Tuning an antibody Fv against SUMO

The target is the small ubiquitin-related modifier, SUMO: MRSMTAEGGRNEEGVKTENNDHINLKVAGQDGSVVQFKIKRHTPLSKLMKAYCERQGLSMRQIRFRFDGQPINETDTPAQLEMEDEDTIDVFQQQTGGVY

The starting antibody Fv is: VH: QVQLVQSGAEVKKPGASVKVSCKASGYTFTSHRMHWVRQAPGQGLEWMGRISPAYGDAKYAPRLQDRVTMTRDTSTSTVYMELSSLRSEDTAVYYCARQEPGGGLDYWGQGTTVTVSS VL: DVVMTQSPLSLPVTLGQPASISCKSSQSLLYSGGGYLLHWFQQRPGQSPRRLIYKASNRASGVPDRFSGSGSGTDFTLKISRVEAEDVGVYYCMQSFQSPRTFGQGTRLEIK

Structure prediction before any mutation:
Amino acid sequence: MRSMTAEGGRNEEGVKTENNDHINLKVAGQDGSVVQFKIKRHTPLSKLMKAYCERQGLSMRQIRFRFDGQPINETDTPAQLEMEDEDTIDVFQQQTGGVY
Amino acid sequence: QVQLVQSGAEVKKPGASVKVSCKASGYTFTSHRMHWVRQAPGQGLEWMGRISPAYGDAKYAPRLQDRVTMTRDTSTSTVYMELSSLRSEDTAVYYCARQEPGGGLDYWGQGTTVTVSS
Amino acid sequence: DVVMTQSPLSLPVTLGQPASISCKSSQSLLYSGGGYLLHWFQQRPGQSPRRLIYKASNRASGVPDRFSGSGSGTDFTLKISRVEAEDVGVYYCMQSFQSPRTFGQGTRLEIK
């Protein structure tokens, strides 16, 4: 079983015990777009962030990920951050270089 | 200096609605989820739900989800809990409590007594 | 839902003596290697709950060191090494591992 799946990748086996190990997370862009991921609660969110970047054609350096306004660290897991099914991760444009 | 200050006590008749407020200060309002927990007289704590102030999205306890609504106003750093179709069993003290990610509920409001009597 | 079961529900203790409160969950609360999303709260008479212990064993800021938490998997314990008069109240465990969040029934600590 994969620790994470992108939107459109449904797994019917996630109905029972595996559903208790997995949650669905929304990743929301500033443009109003939403991509859904199914991820194990103990899997580092860096894997979701990398998969999002690959799917969207973005570089990790271009964007930041936040949950409840807090930056997501590379080793954070959904369980550690107490994420729940259908919670939203925000994506923001990374401020590049100096500020005015 | 985190503070959660709740609205005052309410007395309601069965079938009415009540809306309790919780004003937050001393931290970035949108950086922490806010929970509502109630306690009937002489009873334990019952989790009602939580709201994420950044998006205003909420999750509710299944037993209450058809009667409870949680909202927020980011301009006043205030969350609200509304409970409709009140019954005598809804008589309780209602608390707001801030979530520390991974750390449970680190700060609690003073409580709001709601009395439902016929 | 994760069911949280506390024992005892009533705990009379002599001042200066230790106290121990058990909390058992209906499923594991392990969120990562060695971490458990189990928290303890104290509610003194007439007051709001306050956090004592988070993640099973971490004492919250301002909580006296006579309070400690331990446990793993489904079995957790709150200990008070020497009970003081201000410790009177009701103690609750809560899991935040999954929704809905659930509390134990509470343990009322009283001085004999």

The site is mostly loop, and it is acidic. SUMO presents Asp68, Glu82, Glu84, Asp85 and Asp87 in loops and Asp90 on a strand, with nonpolar surface at Phe67 and at the helical residues Ala79 and Leu81. Antibody residues carry H: for the heavy chain or L: for the light and are numbered sequentially along each chain, while unprefixed residues belong to SUMO.

All structures and outcomes here are computed, not measured. Each step makes one or two substitutions in the running best and is compared with it.

1. What does H:G104D do in CDR-H3? It is predicted to bind far worse, so the starting design remains the running best. H:Gly104 only grazes Glu82, and the variant has no reliable pose to inspect. A likely reason is that aspartate adds both bulk and negative charge beside a target carboxylate.

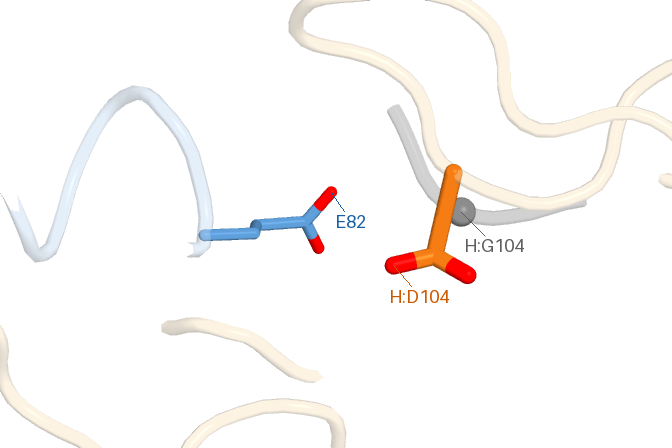
H:G104D near Glu82, laid onto the earlier design's pose, with the old side chain gray, the new one orange and target residues blue. The close-ups each come from a single predicted structure, whose polar contacts are dashed; the discussion ignores those that don't recur across predictions.

2. How does H:S31D fare in CDR-H1? It outperforms the start in silico and becomes the running best. The serine brushes Asp68 and Gln70, whereas the aspartate rests against Gly69. Elsewhere, L:Arg101 loses a hydrogen bond to the Glu82 backbone. A closer fit to the loop may help, though these contacts do not fully explain why an acid is welcome here.

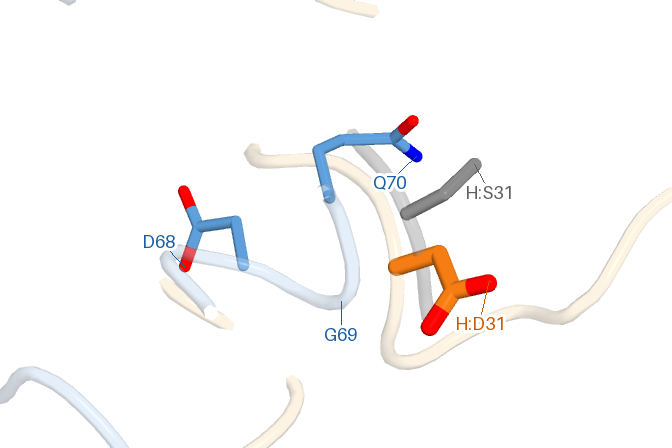
H:S31D with SUMO's Asp68, Gly69 and Gln70.

3. What happens with H:Y55V in CDR-H2? The variant underperforms by a wide margin in silico and is dropped. H:Tyr55 lies against Thr88 and Asp90 and hydrogen bonds to the latter. With valine, the antibody cannot be placed confidently, plausibly because this short side chain has neither the ring's reach nor its hydroxyl.

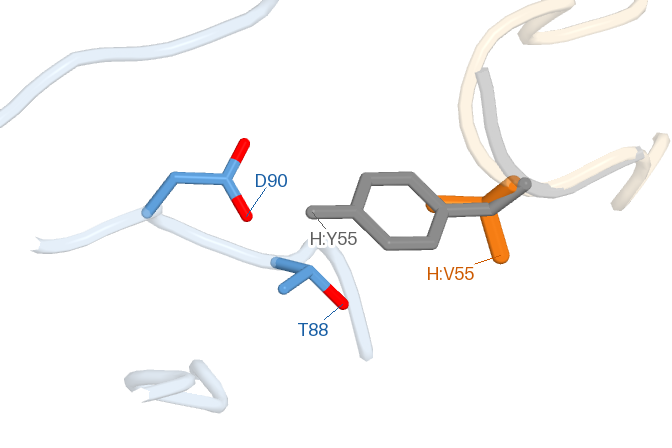
H:Y55V beside Thr88 and Asp90, laid onto the earlier design's pose.

4. What comes of pairing H:P101W in CDR-H3 with L:Y31M in CDR-L1? Predicted binding is worse, and neither is kept. Where proline only skims Gln70 and Glu82, tryptophan presses against Phe67, Asp68, Gln70 and Leu81. Methionine retains the tyrosine's contact with Ala79 and Gln80 but loses its backbone hydrogen bond to His42. Meanwhile, L:Ser32 engages His42 and L:Arg101 gains a salt bridge to Glu82. The added contacts do not explain the decline, and neither substitution can be blamed alone.

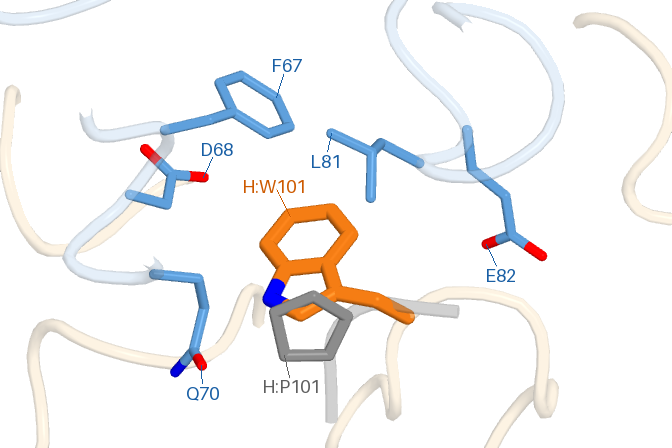
H:P101W among Phe67, Asp68, Gln70, Leu81 and Glu82.

5. How does H:Y55T compare with the running best? It is predicted to bind worse, so tyrosine stays. Threonine hardly reaches Asp90, giving up the hydrogen bond and the packing along the strand. Other contacts shift too: H:Lys59 pairs with Asp87 and the light chain gains contact with Ala79, while H:Asp31 leaves Gly69 and L:Phe97 leaves His42. Both threonine and valine fall short, which suggests that reach matters here.

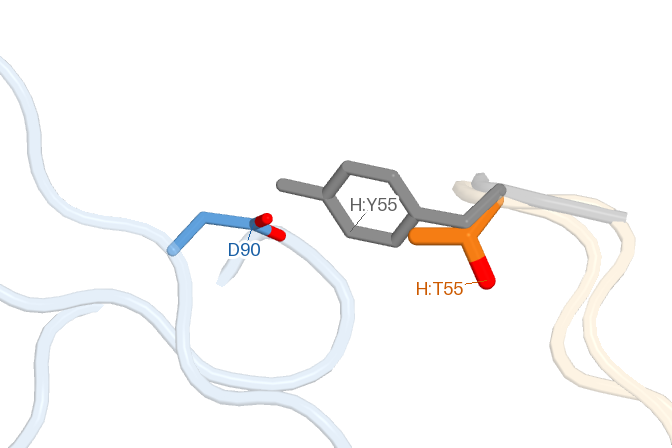
H:Y55T near Asp90, with the earlier binder laid onto the new pose.

6. What about H:G104E, back in CDR-H3? Predicted binding is far worse, and glycine is retained. Its faint contact with Glu82 gives way to a complex with no dependable pose. Two acids now behave alike, consistent with charge repulsion, although a simple lack of room would fit as well.

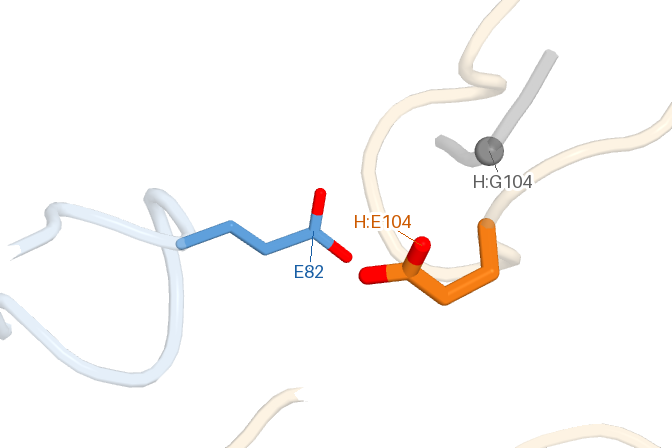
H:G104E next to SUMO's Glu82.

7. Does L:R101K in CDR-L3 make a difference? It performs about the same in silico, and the running best keeps arginine. Lysine forms the same salt bridge with Glu84, though L:Phe97 loses its contact with His42. Either positive side chain appears able to serve this carboxylate.

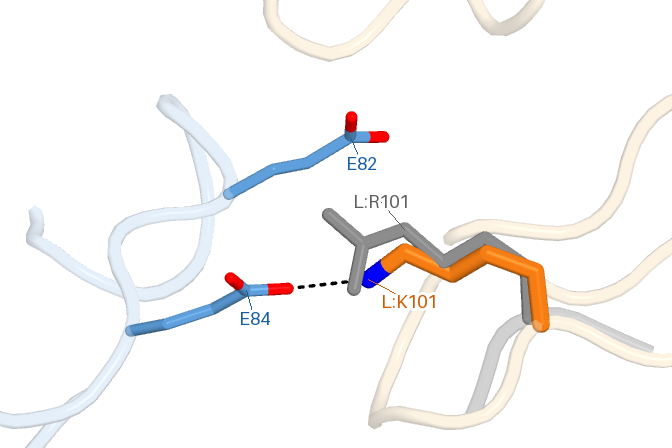
L:R101K with Glu82 and Glu84.

8. What is the effect of H:S52E in CDR-H2? It underperforms in silico and is set aside. Serine hydrogen bonds to Asp68, while glutamate puts a negative charge close to it. Trading a bond for repulsion probably accounts for the loss, even though the unfavorable pairing of H:Asp57 with Asp87 disappears.

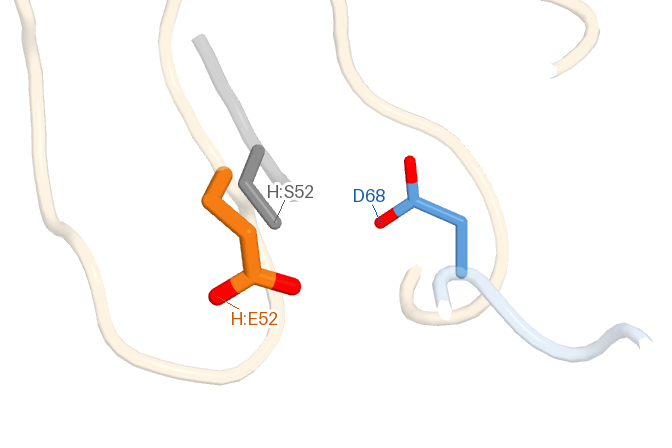
H:S52E beside SUMO's Asp68.

9. Where does L:Y31K in CDR-L1 leave the design? It is predicted to bind worse, and tyrosine remains. L:Tyr31 covers Ala79 and Gln80 and makes a backbone hydrogen bond to His42, whereas lysine finds no lasting partner. This helical patch seems to suit a ring better than a flexible positive side chain, however acidic the wider site is.

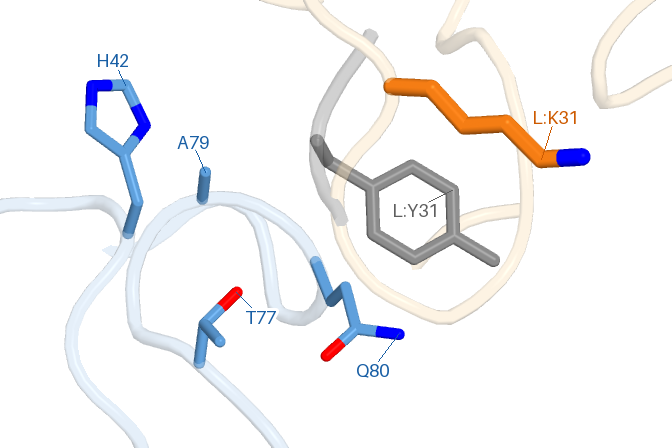
L:Y31K with His42, Thr77, Ala79 and Gln80.

10. How do L:L37D in CDR-L1 and L:R101F in CDR-L3 fare together? They underperform heavily in silico, and both are discarded. In the running best, L:Leu37 sits against Glu82 and L:Arg101 pairs with Glu84. The variant yields no trustworthy pose. An acid beside Glu82 and the loss of Glu84's positive partner could each hurt, but this step cannot separate them.

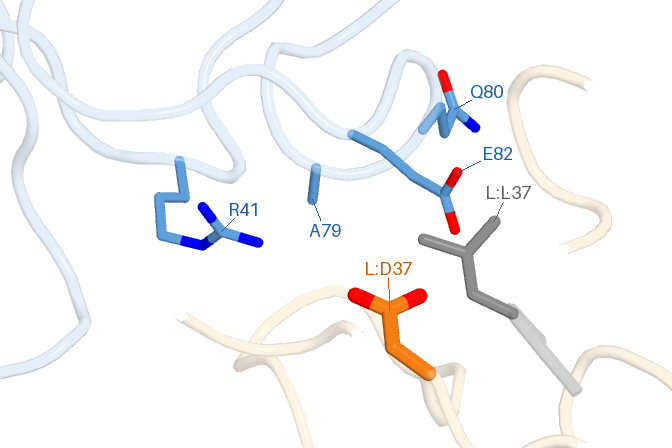
L:L37D with Arg41, Ala79, Gln80 and Glu82.

11. What follows from H:R50S and H:Y55W, both in CDR-H2? The pair is predicted to bind far worse, leaving the running best unchanged. Beforehand, H:Arg50 forms salt bridges with Glu84 and Asp87, and H:Tyr55 contacts Thr88 and Asp90. Afterward, the pose is uncertain. Losing those bridges is a plausible cause, but tryptophan may also fit poorly.

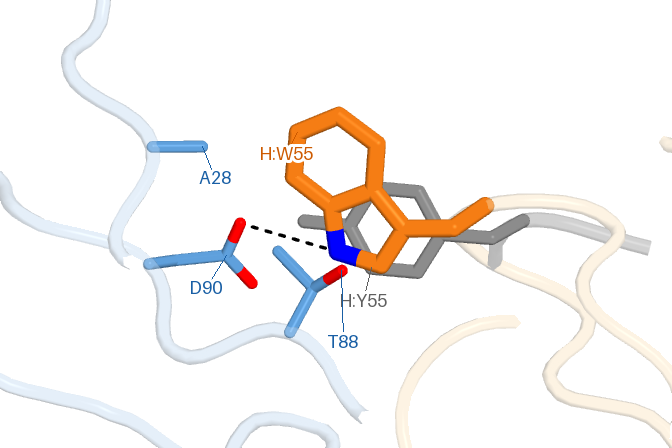
H:Y55W near Ala28, Thr88 and Asp90.

12. How does the design respond to H:A54R in CDR-H2? It outperforms the running best in silico, and arginine is carried forward. Alanine has no steady contact with SUMO, while arginine reaches Asp90 and forms a salt bridge. The natural inference is that a long, positive side chain complements this acidic part of the strand.

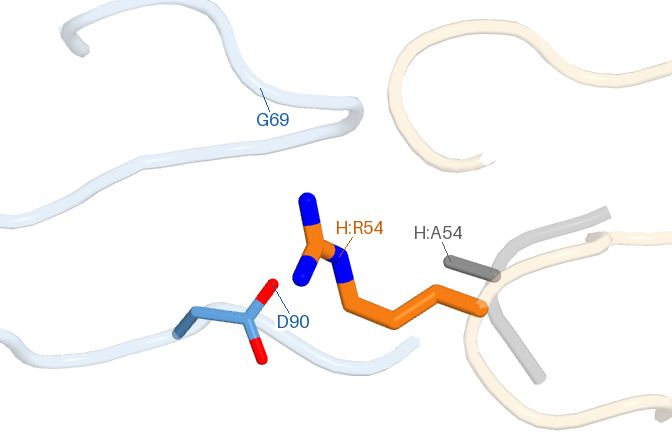
H:A54R with Gly69 and Asp90.

13. What do H:E100A in CDR-H3 and L:S96G in CDR-L3 do together? Predicted binding is essentially unchanged, and neither is adopted. Alanine drops the glutamate's marginal contact with Glu82, and glycine gives up the serine's hydrogen bond and packing there. Hydrogen bonds involving backbone atoms also rearrange: H:Arg33 and H:Gly104 gain them, while H:Lys59 and H:Gly102 lose theirs. The gains and losses may simply cancel.

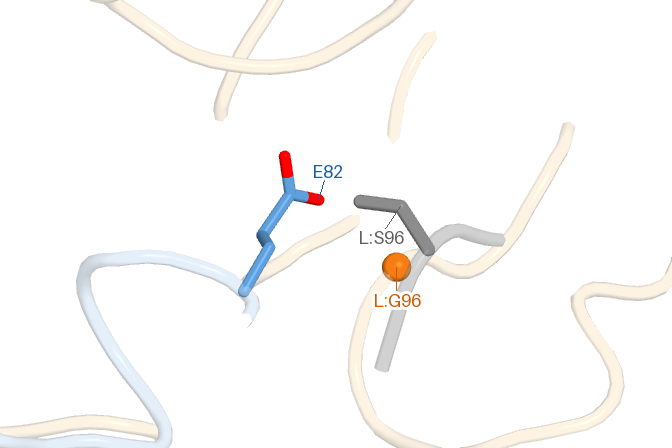
L:S96G beside SUMO's Glu82.

14. What does H:P101I do in CDR-H3? This variant is predicted to bind better and takes over as the running best. Proline makes only glancing contacts with Asp68, Gln70, Leu81 and Glu82, but isoleucine settles against Phe67, Gln70 and Leu81. Covering that largely nonpolar patch probably supplies the gain. Tryptophan reaches it too in step 4, where its bulk or the accompanying substitution may outweigh any benefit.

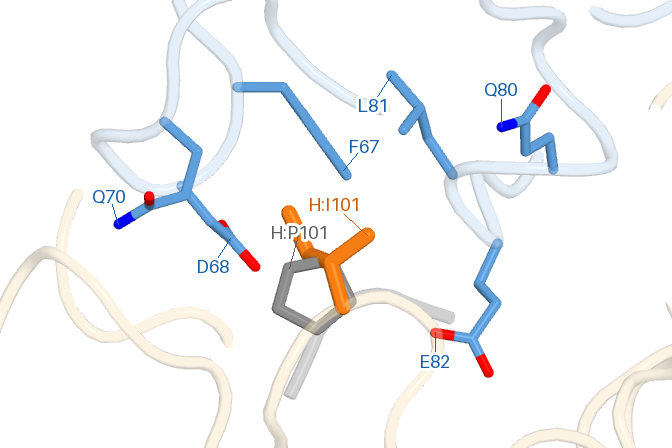
H:P101I among Phe67, Asp68, Gln70, Gln80, Leu81 and Glu82.

15. What results from H:S52V in CDR-H2 together with L:L30Q in CDR-L1? The pair outperforms the running best in silico, and both are kept. Before and after, H:52 only brushes Asp68 and L:30 only brushes His42. H:Arg33 loses its hydrogen bond to the Glu82 backbone, and H:Ile101 its packing against Gln70. The contacts do not explain the improvement, and neither substitution can take sole credit.

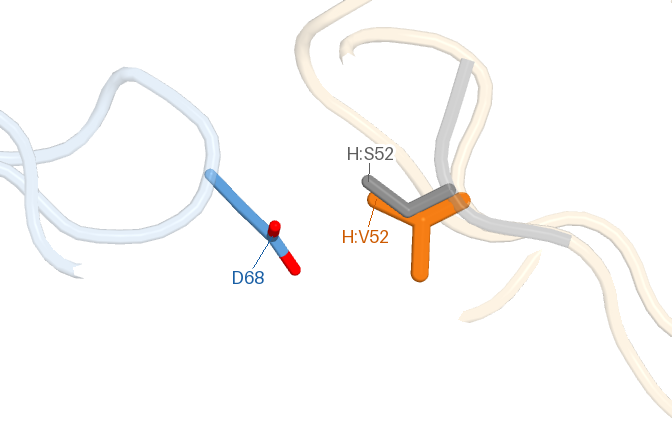
H:S52V next to SUMO's Asp68.

16. How does H:R54S in CDR-H2 compare? It comes out about level in silico, so arginine stays. The salt bridge to Asp90 disappears, and serine makes no steady contact in its place. This tempers the reading of step 12: arginine beats alanine there, but its bridge appears dispensable in this background and may not be the whole reason.

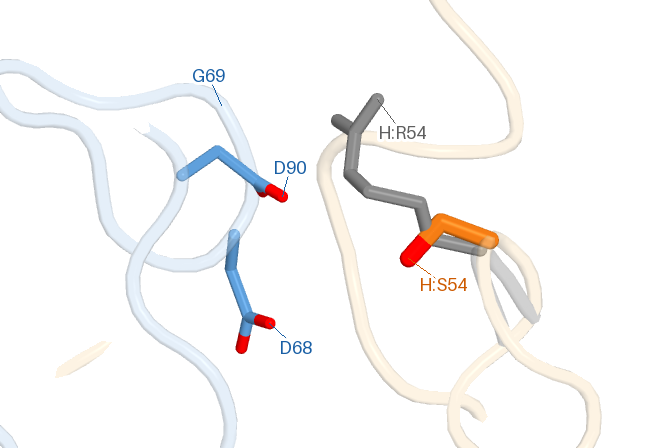
H:R54S with Asp68, Gly69 and Asp90.

The best design overall comes from step 15 and carries H:S31D, H:S52V, H:A54R, H:P101I and L:L30Q. It is predicted to bind far better than the start, and its interface is modelled with confidence.

Its sequence is: VH: QVQLVQSGAEVKKPGASVKVSCKASGYTFTDHRMHWVRQAPGQGLEWMGRIVPRYGDAKYAPRLQDRVTMTRDTSTSTVYMELSSLRSEDTAVYYCARQEIGGGLDYWGQGTTVTVSS VL: DVVMTQSPLSLPVTLGQPASISCKSSQSLQYSGGGYLLHWFQQRPGQSPRRLIYKASNRASGVPDRFSGSGSGTDFTLKISRVEAEDVGVYYCMQSFQSPRTFGQGTRLEIK

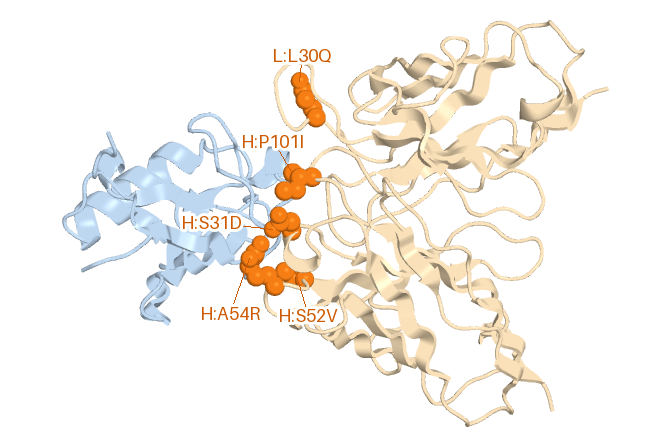
The whole final complex, with SUMO pale blue, the antibody pale orange and the side chains that differ from the start as orange spheres.

Against this face of SUMO, the predictions favor positive side chains placed where they can reach a carboxylate. In the final model, H:Arg33 pairs with Asp68, Glu84 and Asp87, H:Arg50 with Glu84 and Asp87, and L:Arg101 with Glu84, where lysine does about as well. At H:54, arginine and serine are comparable. Glu82 is held by hydrogen bonds from H:Gln99, L:Ser96 and the H:Gly102 backbone, with L:Leu37 alongside, while L:Phe97 meets Arg41 and His42. Several of these roles rest on the modelled structure alone.

The predictions also favor well-fitted packing: tyrosine at H:55 over Thr88 and Asp90, tyrosine at L:31 over Ala79 and Gln80, and isoleucine at H:101 against Phe67 and Leu81. Aspartate is preferred to serine at H:31, and H:Val52 with L:Gln30 is favored as a pair. They argue against short side chains at H:55, lysine at L:31, and acids that crowd SUMO's own, whether at H:52 beside Asp68 or in place of H:Gly104 beside Glu82.